Our target is a DUF7344 domain-containing protein from Natrarchaeobius.

Here is its sequence: MNDRSVSVSELREADLDHSVEELLRLFSDPSVRATIRWLYERPDTTIDELASVIVAEQAADEATIATESEYERERIRLHHVVLPRLDDHDMITYEYDSGTVTETDIHEAIRSFLGVDTDERPS

And here is our starting minibinder: SRRRRELRRARRWLRILLYQVQSLFRQLGRREEGGEAWREILAFLREVLEEVRKAYERVVALER

Predicted complex (target, then binder):
Amino acid sequence: MNDRSVSVSELREADLDHSVEELLRLFSDPSVRATIRWLYERPDTTIDELASVIVAEQAADEATIATESEYERERIRLHHVVLPRLDDHDMITYEYDSGTVTETDIHEAIRSFLGVDTDERPS
Amino acid sequence: SRRRRELRRARRWLRILLYQVQSLFRQLGRREEGGEAWREILAFLREVLEEVRKAYERVVALER
């Protein structure tokens, strides 16, 4: 709790258009968190790539072999739920026709809260 | 065409399996080499690699 309290304080102090409660609700979705994590490495990606990575990581965590059905279900959910939510929060730009996903403005406080920038990137 | 659509699906499937291999290698790196968890992850990784081999052969067959 203390580590989360520090991260929540950083989130509140960031000059964001959104309340902390709204952001915490958004980040409760594991596909939202995975998308933000991937965009740190690949700020220009596609819905197909996101669905592939998310399903593969979930299958690895569950010690099962990913299935085509899981990929299709994840792609549908990304298209209808996850990517529109991130677009509505101005964190990405999602282009329906091409399927491209581009990071727009993901504040560093959000990345810190989600633990994205704790990778071994030099800075 | 139907064949091009099948090839795109086969290539996508191969890519998904390769992402899964990558994730399992990361899990291996977090575990003590030779330990029980490490051995279990490695055993499962062998299963996934067999699926990679099958998926690769499918792609090659469709490219002909």

Every structure and binding change you'll meet comes from a computational model, and none has been measured.

## Mutant 1

We begin with L24A+F44E, predicted to be strongly affinity-reducing. In the starting binder, L24 on helix 1 rests against target A60, and F44 on helix 2 covers target loop residues A63, T64 and I65. The mutant can't be placed reliably. Shrinking one hydrophobic side chain and charging the other probably spoils this patch.

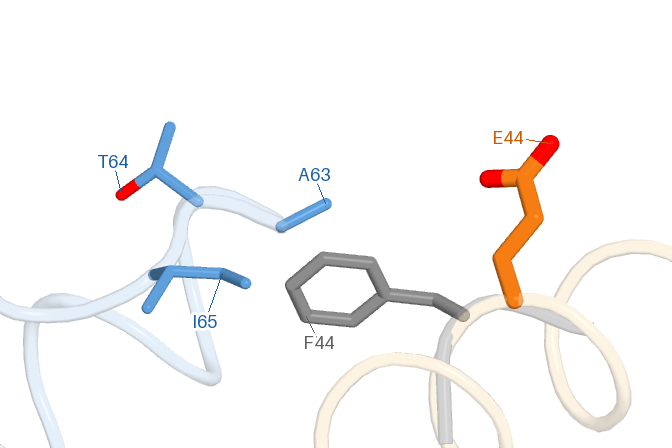
F44E, overlaid on the earlier pose near target A63, T64 and I65, with the old side chain gray, the new orange and target residues blue. The close-ups each come from a single predicted structure, whose polar contacts are dashed; the text goes by what most predictions agree on, which may be fewer bonds.

## Mutant 2

For R12Q+I16N, the computed verdict is highly detrimental. Binder R12 and I16 both lean on target Y71, with I16 also touching target S52. Afterward, no convincing pose emerges, perhaps because small polar amides cover an aromatic ring poorly.

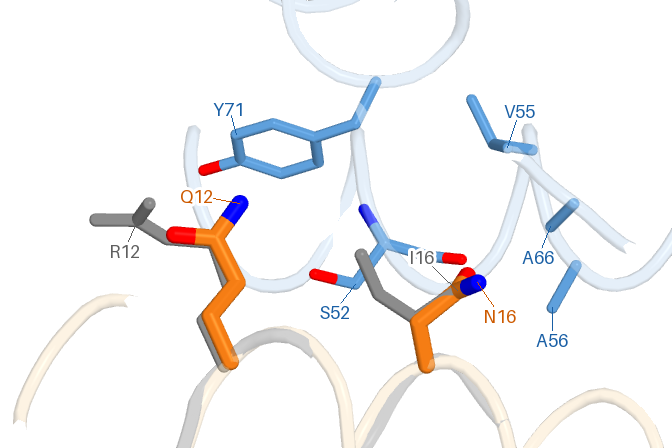
I16N and R12Q, overlaid on the earlier pose near target S52 and Y71.

## Mutant 3

In silico, R4E+F44H should raise affinity. Binder position 4 has no lasting contact either way. H44 gives up target I65, stays against A63 and T64, and adds a hydrogen bond to T64's backbone, something phenylalanine cannot offer. That may explain the gain, though the mutations aren't tested separately. Both enter the working design.

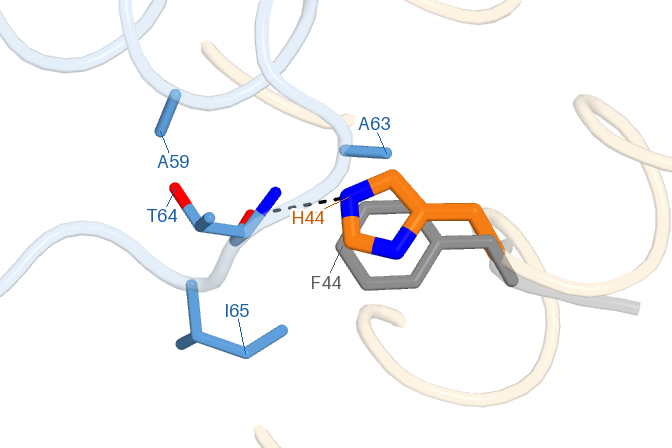
F44H beside target A63, T64 and I65.

## Mutant 4

Placed in the working design, W13R+Y19W shifts predicted binding unfavorably. Binder position 13 trades ring contact with target A66 and T67 for a hydrogen bond to A66's backbone. W19 still touches target W38 and V53, but loses S52 and tyrosine's hydrogen bond to E49. Despite small gains elsewhere, either mutation could be costly.

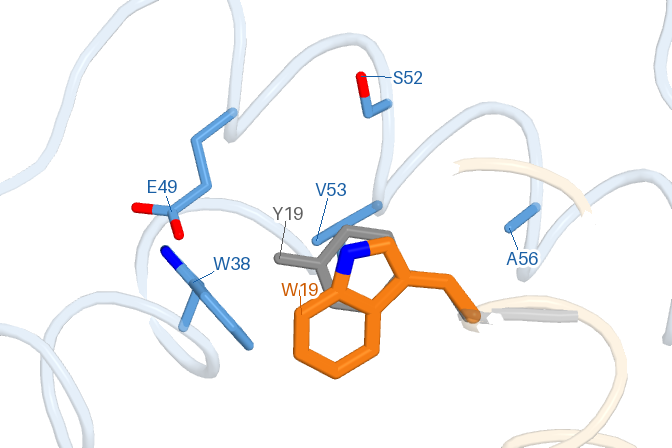
Y19W among target W38, E49, S52 and V53.

## Mutant 5

R9G+L24Y+Q27R makes modelled binding weaker. Binder R27 gains salt bridges to target E57 and D61, and Y24 keeps target A60. But G9 loses the bridge to target E68, and binder H44 loses its backbone hydrogen bond. The new charge pairs apparently don't cover the losses.

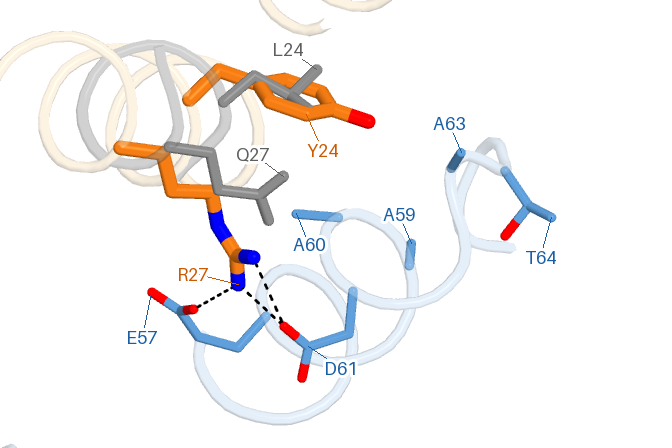
Q27R and L24Y near target E57, A60 and D61.

## Mutant 6

The prediction for W13Y+L14H+Q27M reads affinity-enhancing. Binder Y13 keeps tryptophan's contacts with target A66 and T67, reaches E68, and hydrogen bonds to A66's backbone. A ring with a polar tip seems to suit this spot. M27 exchanges a hydrogen bond to target D61 for nonpolar contact with A60, while position 14 remains unengaged. We carry all three forward without knowing each one's share.

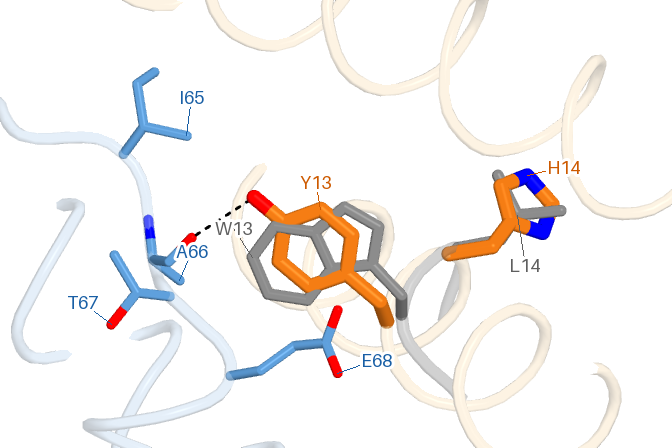
W13Y and L14H with target A66, T67 and E68.

## Mutant 7

The model judges Y13R+H44K severely detrimental. Binder R13 keeps the hydrogen bond to target A66 but loses the ring's packing. K44 lets go of target T64 and bonds to A63's backbone instead. Flexible chains can evidently reach the loop's backbone, but may fit its surface less well than rings.

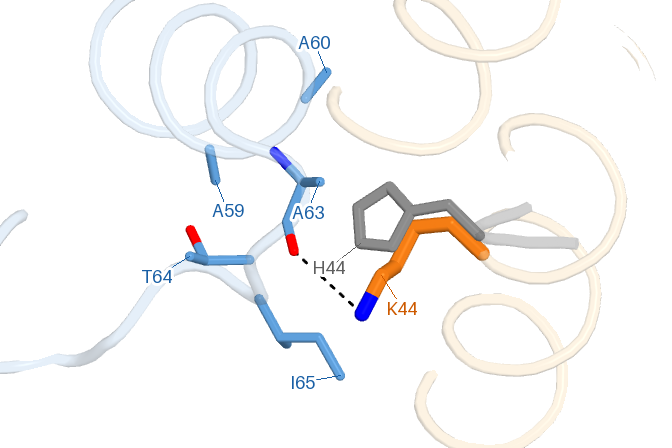
H44K beside target A63 and T64.

## Mutant 8

By calculation, Y13R+H44K+K54P should lower affinity sharply. The binder again loses its rings against the target loop, and this time its placement becomes uncertain. Binder K54 has no steady partner to lose, so the added proline may act by disrupting helix 2.

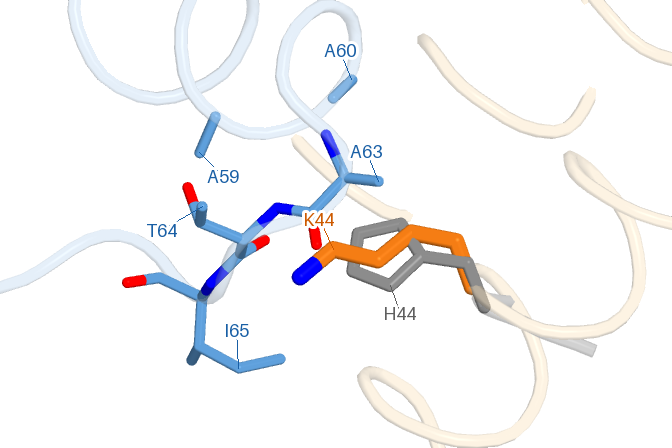
H44K, overlaid on the earlier pose near target A63 and T64.

## Mutant 9

Adding Y13H+Y19K+M27L moves predicted binding downward. Binder H13 keeps the backbone bond to target A66 but covers only T67. K19 loses target W38 and the bond to E49, forming no salt bridge despite its charge. L27 still touches target A60. Reduced aromatic surface is a plausible cause.

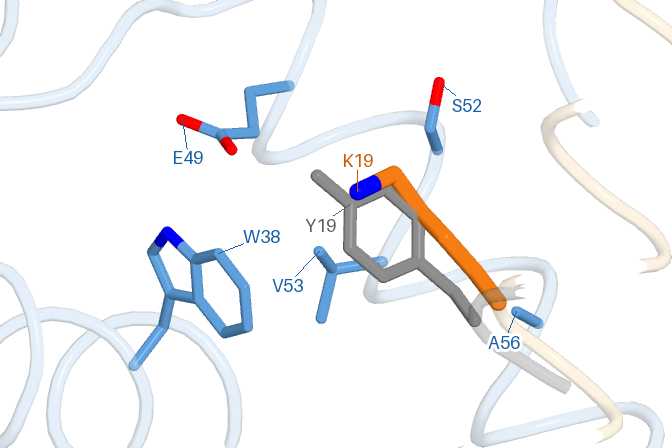
Y19K near target W38, E49 and V53.

## Mutant 10

Y13E+H44E is predicted to be strongly affinity-reducing. The binder rings lying against target A63, T64 and A66 through E68 become carboxylates, and no dependable pose results. This face of the target is already acidic, so repulsion may compound the lost packing.

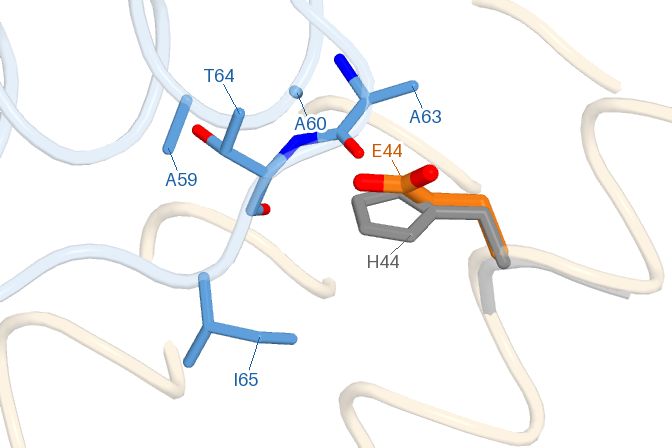
H44E, overlaid on the earlier pose near target A63 and T64.

## Mutant 11

For R9K+L24G+H44F, the modelled verdict is very detrimental. Binder K9 only grazes target E68, where arginine makes a salt bridge, and G24 hardly reaches target A60. F44 regains target I65 but forfeits the T64 hydrogen bond. Glycine may also loosen helix 1.

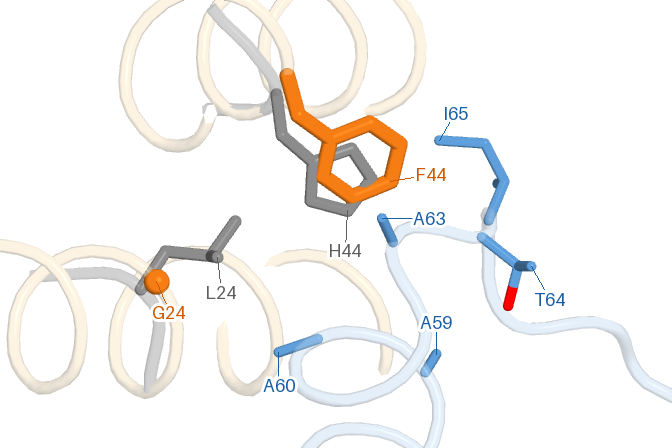
H44F and L24G near target A60, T64 and I65.

## Mutant 12

In silico, R12Y+Y19W+E51M should cut affinity substantially. Binder position 12 leaves target Y71 for D48, and W19 again loses target S52 and E49. M51, like the glutamate it replaces, touches target I65. A new salt bridge from binder R15 to target E49 apparently can't compensate.

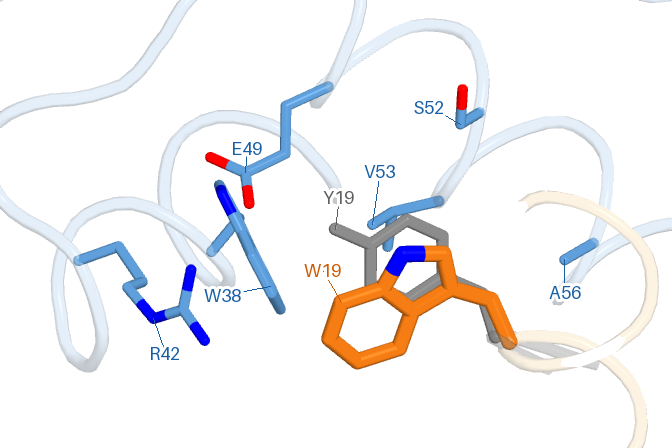
Y19W beside target W38, E49, S52 and V53.

## Mutant 13

In the working design, V21A+H44Y shifts computed binding far downward. Yet binder Y44 keeps histidine's contacts and adds a hydrogen bond to target A59's backbone, while position 21 has no steady partner either way. The contacts don't explain this result; tyrosine's bulk or weaker packing within the binder might.

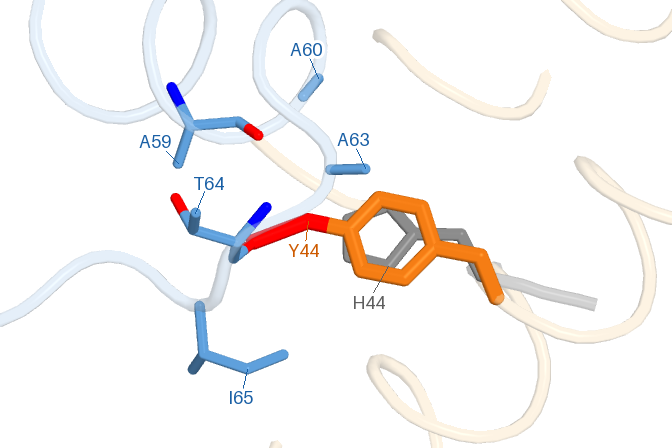
H44Y with target A59, A63 and T64.

## Mutant 14

I16L+R30P+E51P makes predicted binding weaker. Binder L16 keeps target S52 but exchanges Y71 for V55, A56 and A66. Position 30 stays unengaged, and P51 still touches target I65. Both prolines sit in helices, though, so backbone strain could matter as much as losing Y71.

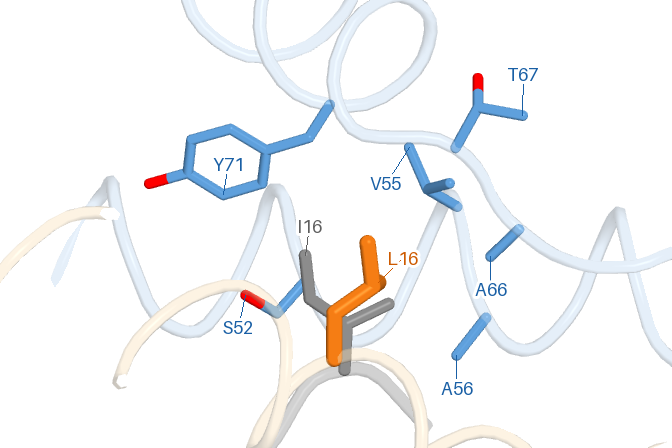
I16L among target S52, V55, A56, A66 and Y71.

## Mutant 15

The model marks R9K+Q20F+M27P as greatly affinity-reducing. Binder Q20 normally nestles against target A56, A59 and A60 while hydrogen bonding to the backbone of T64 and A66. Phenylalanine can't make those bonds, and the mutant has no trustworthy pose. The helical proline and the change at binder R9 could also contribute.

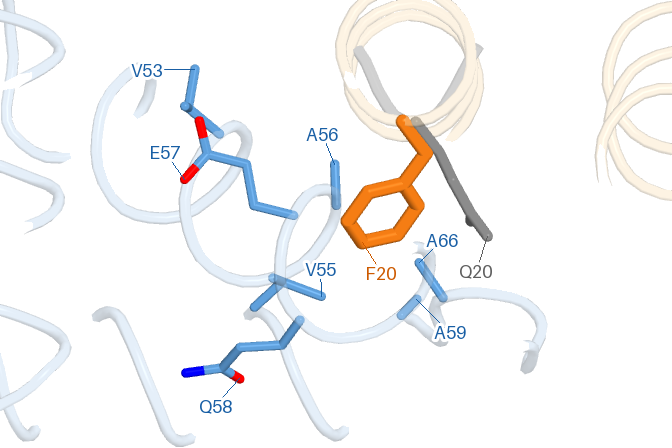
Q20F, overlaid on the earlier pose near target A56, A59 and A66.

## Mutant 16

For E6A+E33P, the computed verdict is beneficial. Neither binder position holds a steady contact before or after, so contacts offer no explanation. Alanine may stabilize helix 1, proline may stiffen the binder's loop, and shedding negative charge may suit an acidic target. Both join the working design.

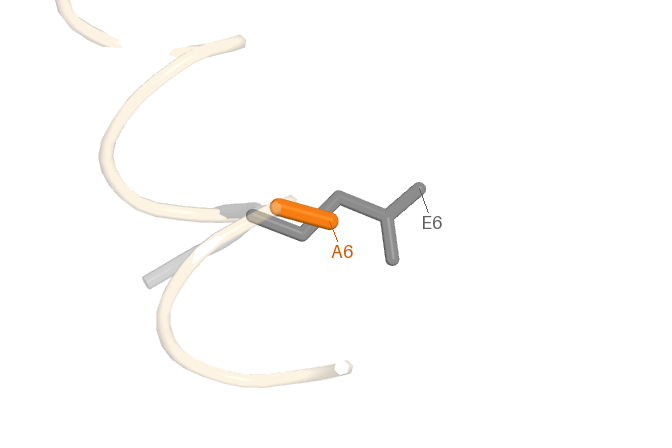
E6A, with no target residue close enough to draw.

## Mutant 17

In silico, R12H+Y19F should leave affinity about the same. Binder H12 keeps target Y71 and swaps a salt bridge with E72 for a hydrogen bond to S52. F19 keeps target S52 and V53 but loses the bond to E49. Tyrosine's hydroxyl may be dispensable, or the changes may cancel. We leave the working design alone.

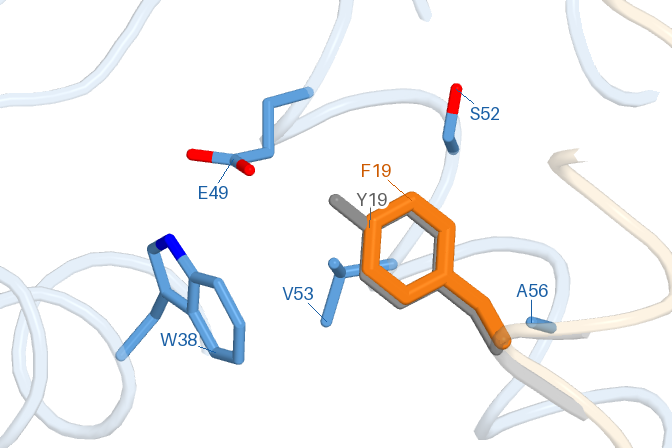
Y19F near target E49, S52 and V53.

## Mutant 18

Introducing L17R+M27T shifts predicted binding very unfavorably. Binder L17 only brushes the target loop, whereas R17 lies against I65 and hydrogen bonds to A66's backbone. Binder Q20 loses its own bond there, suggesting competition. The shorter T27 also loses target A60, so either mutation could be responsible.

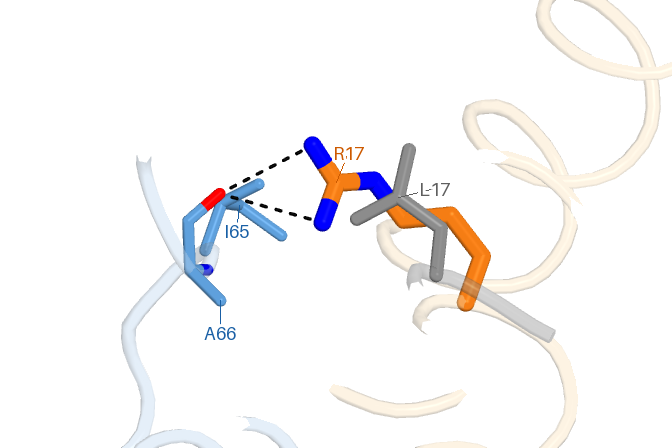
L17R beside target I65 and A66.

## What the target wants

The best design overall is mutant 16, carrying R4E+E6A+W13Y+L14H+Q27M+E33P+F44H. Its interface is confidently modelled, and it is predicted to bind far better than the start.

Here is its sequence: SRRERALRRARRYHRILLYQVQSLFRMLGRREPGGEAWREILAHLREVLEEVRKAYERVVALER

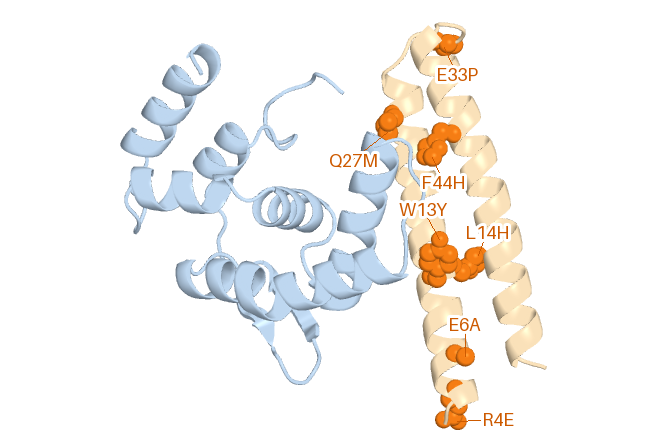
The final complex, with the target pale blue, the binder pale orange and side chains that differ from the start as orange spheres.

So what do the predictions favor? Our mutations come in groups, so these preferences are inferences. Binder helix 1 carries most of the interface. The favored arrangement has Q20 bonding to the target loop's backbone, Y13 combining ring contact with a backbone bond, and I16 against target Y71. Position 19 takes tyrosine or perhaps phenylalanine, while hydrophobic L24 and M27 cover target A60. Binder R9, R12 and R26 pair with target E68, E72 and E57, though histidine may serve at 12 and R26 is never varied. On helix 2, the preference at 44 is histidine, a compact ring that can hydrogen bond.

The predictions argue against acidic or long, flexible basic side chains at binder positions 13 and 44, tryptophan at 19, tiny residues at 24, and prolines within helices. Above all, they favor keeping close packing and backbone hydrogen bonds together along the target's A63 to T67 loop.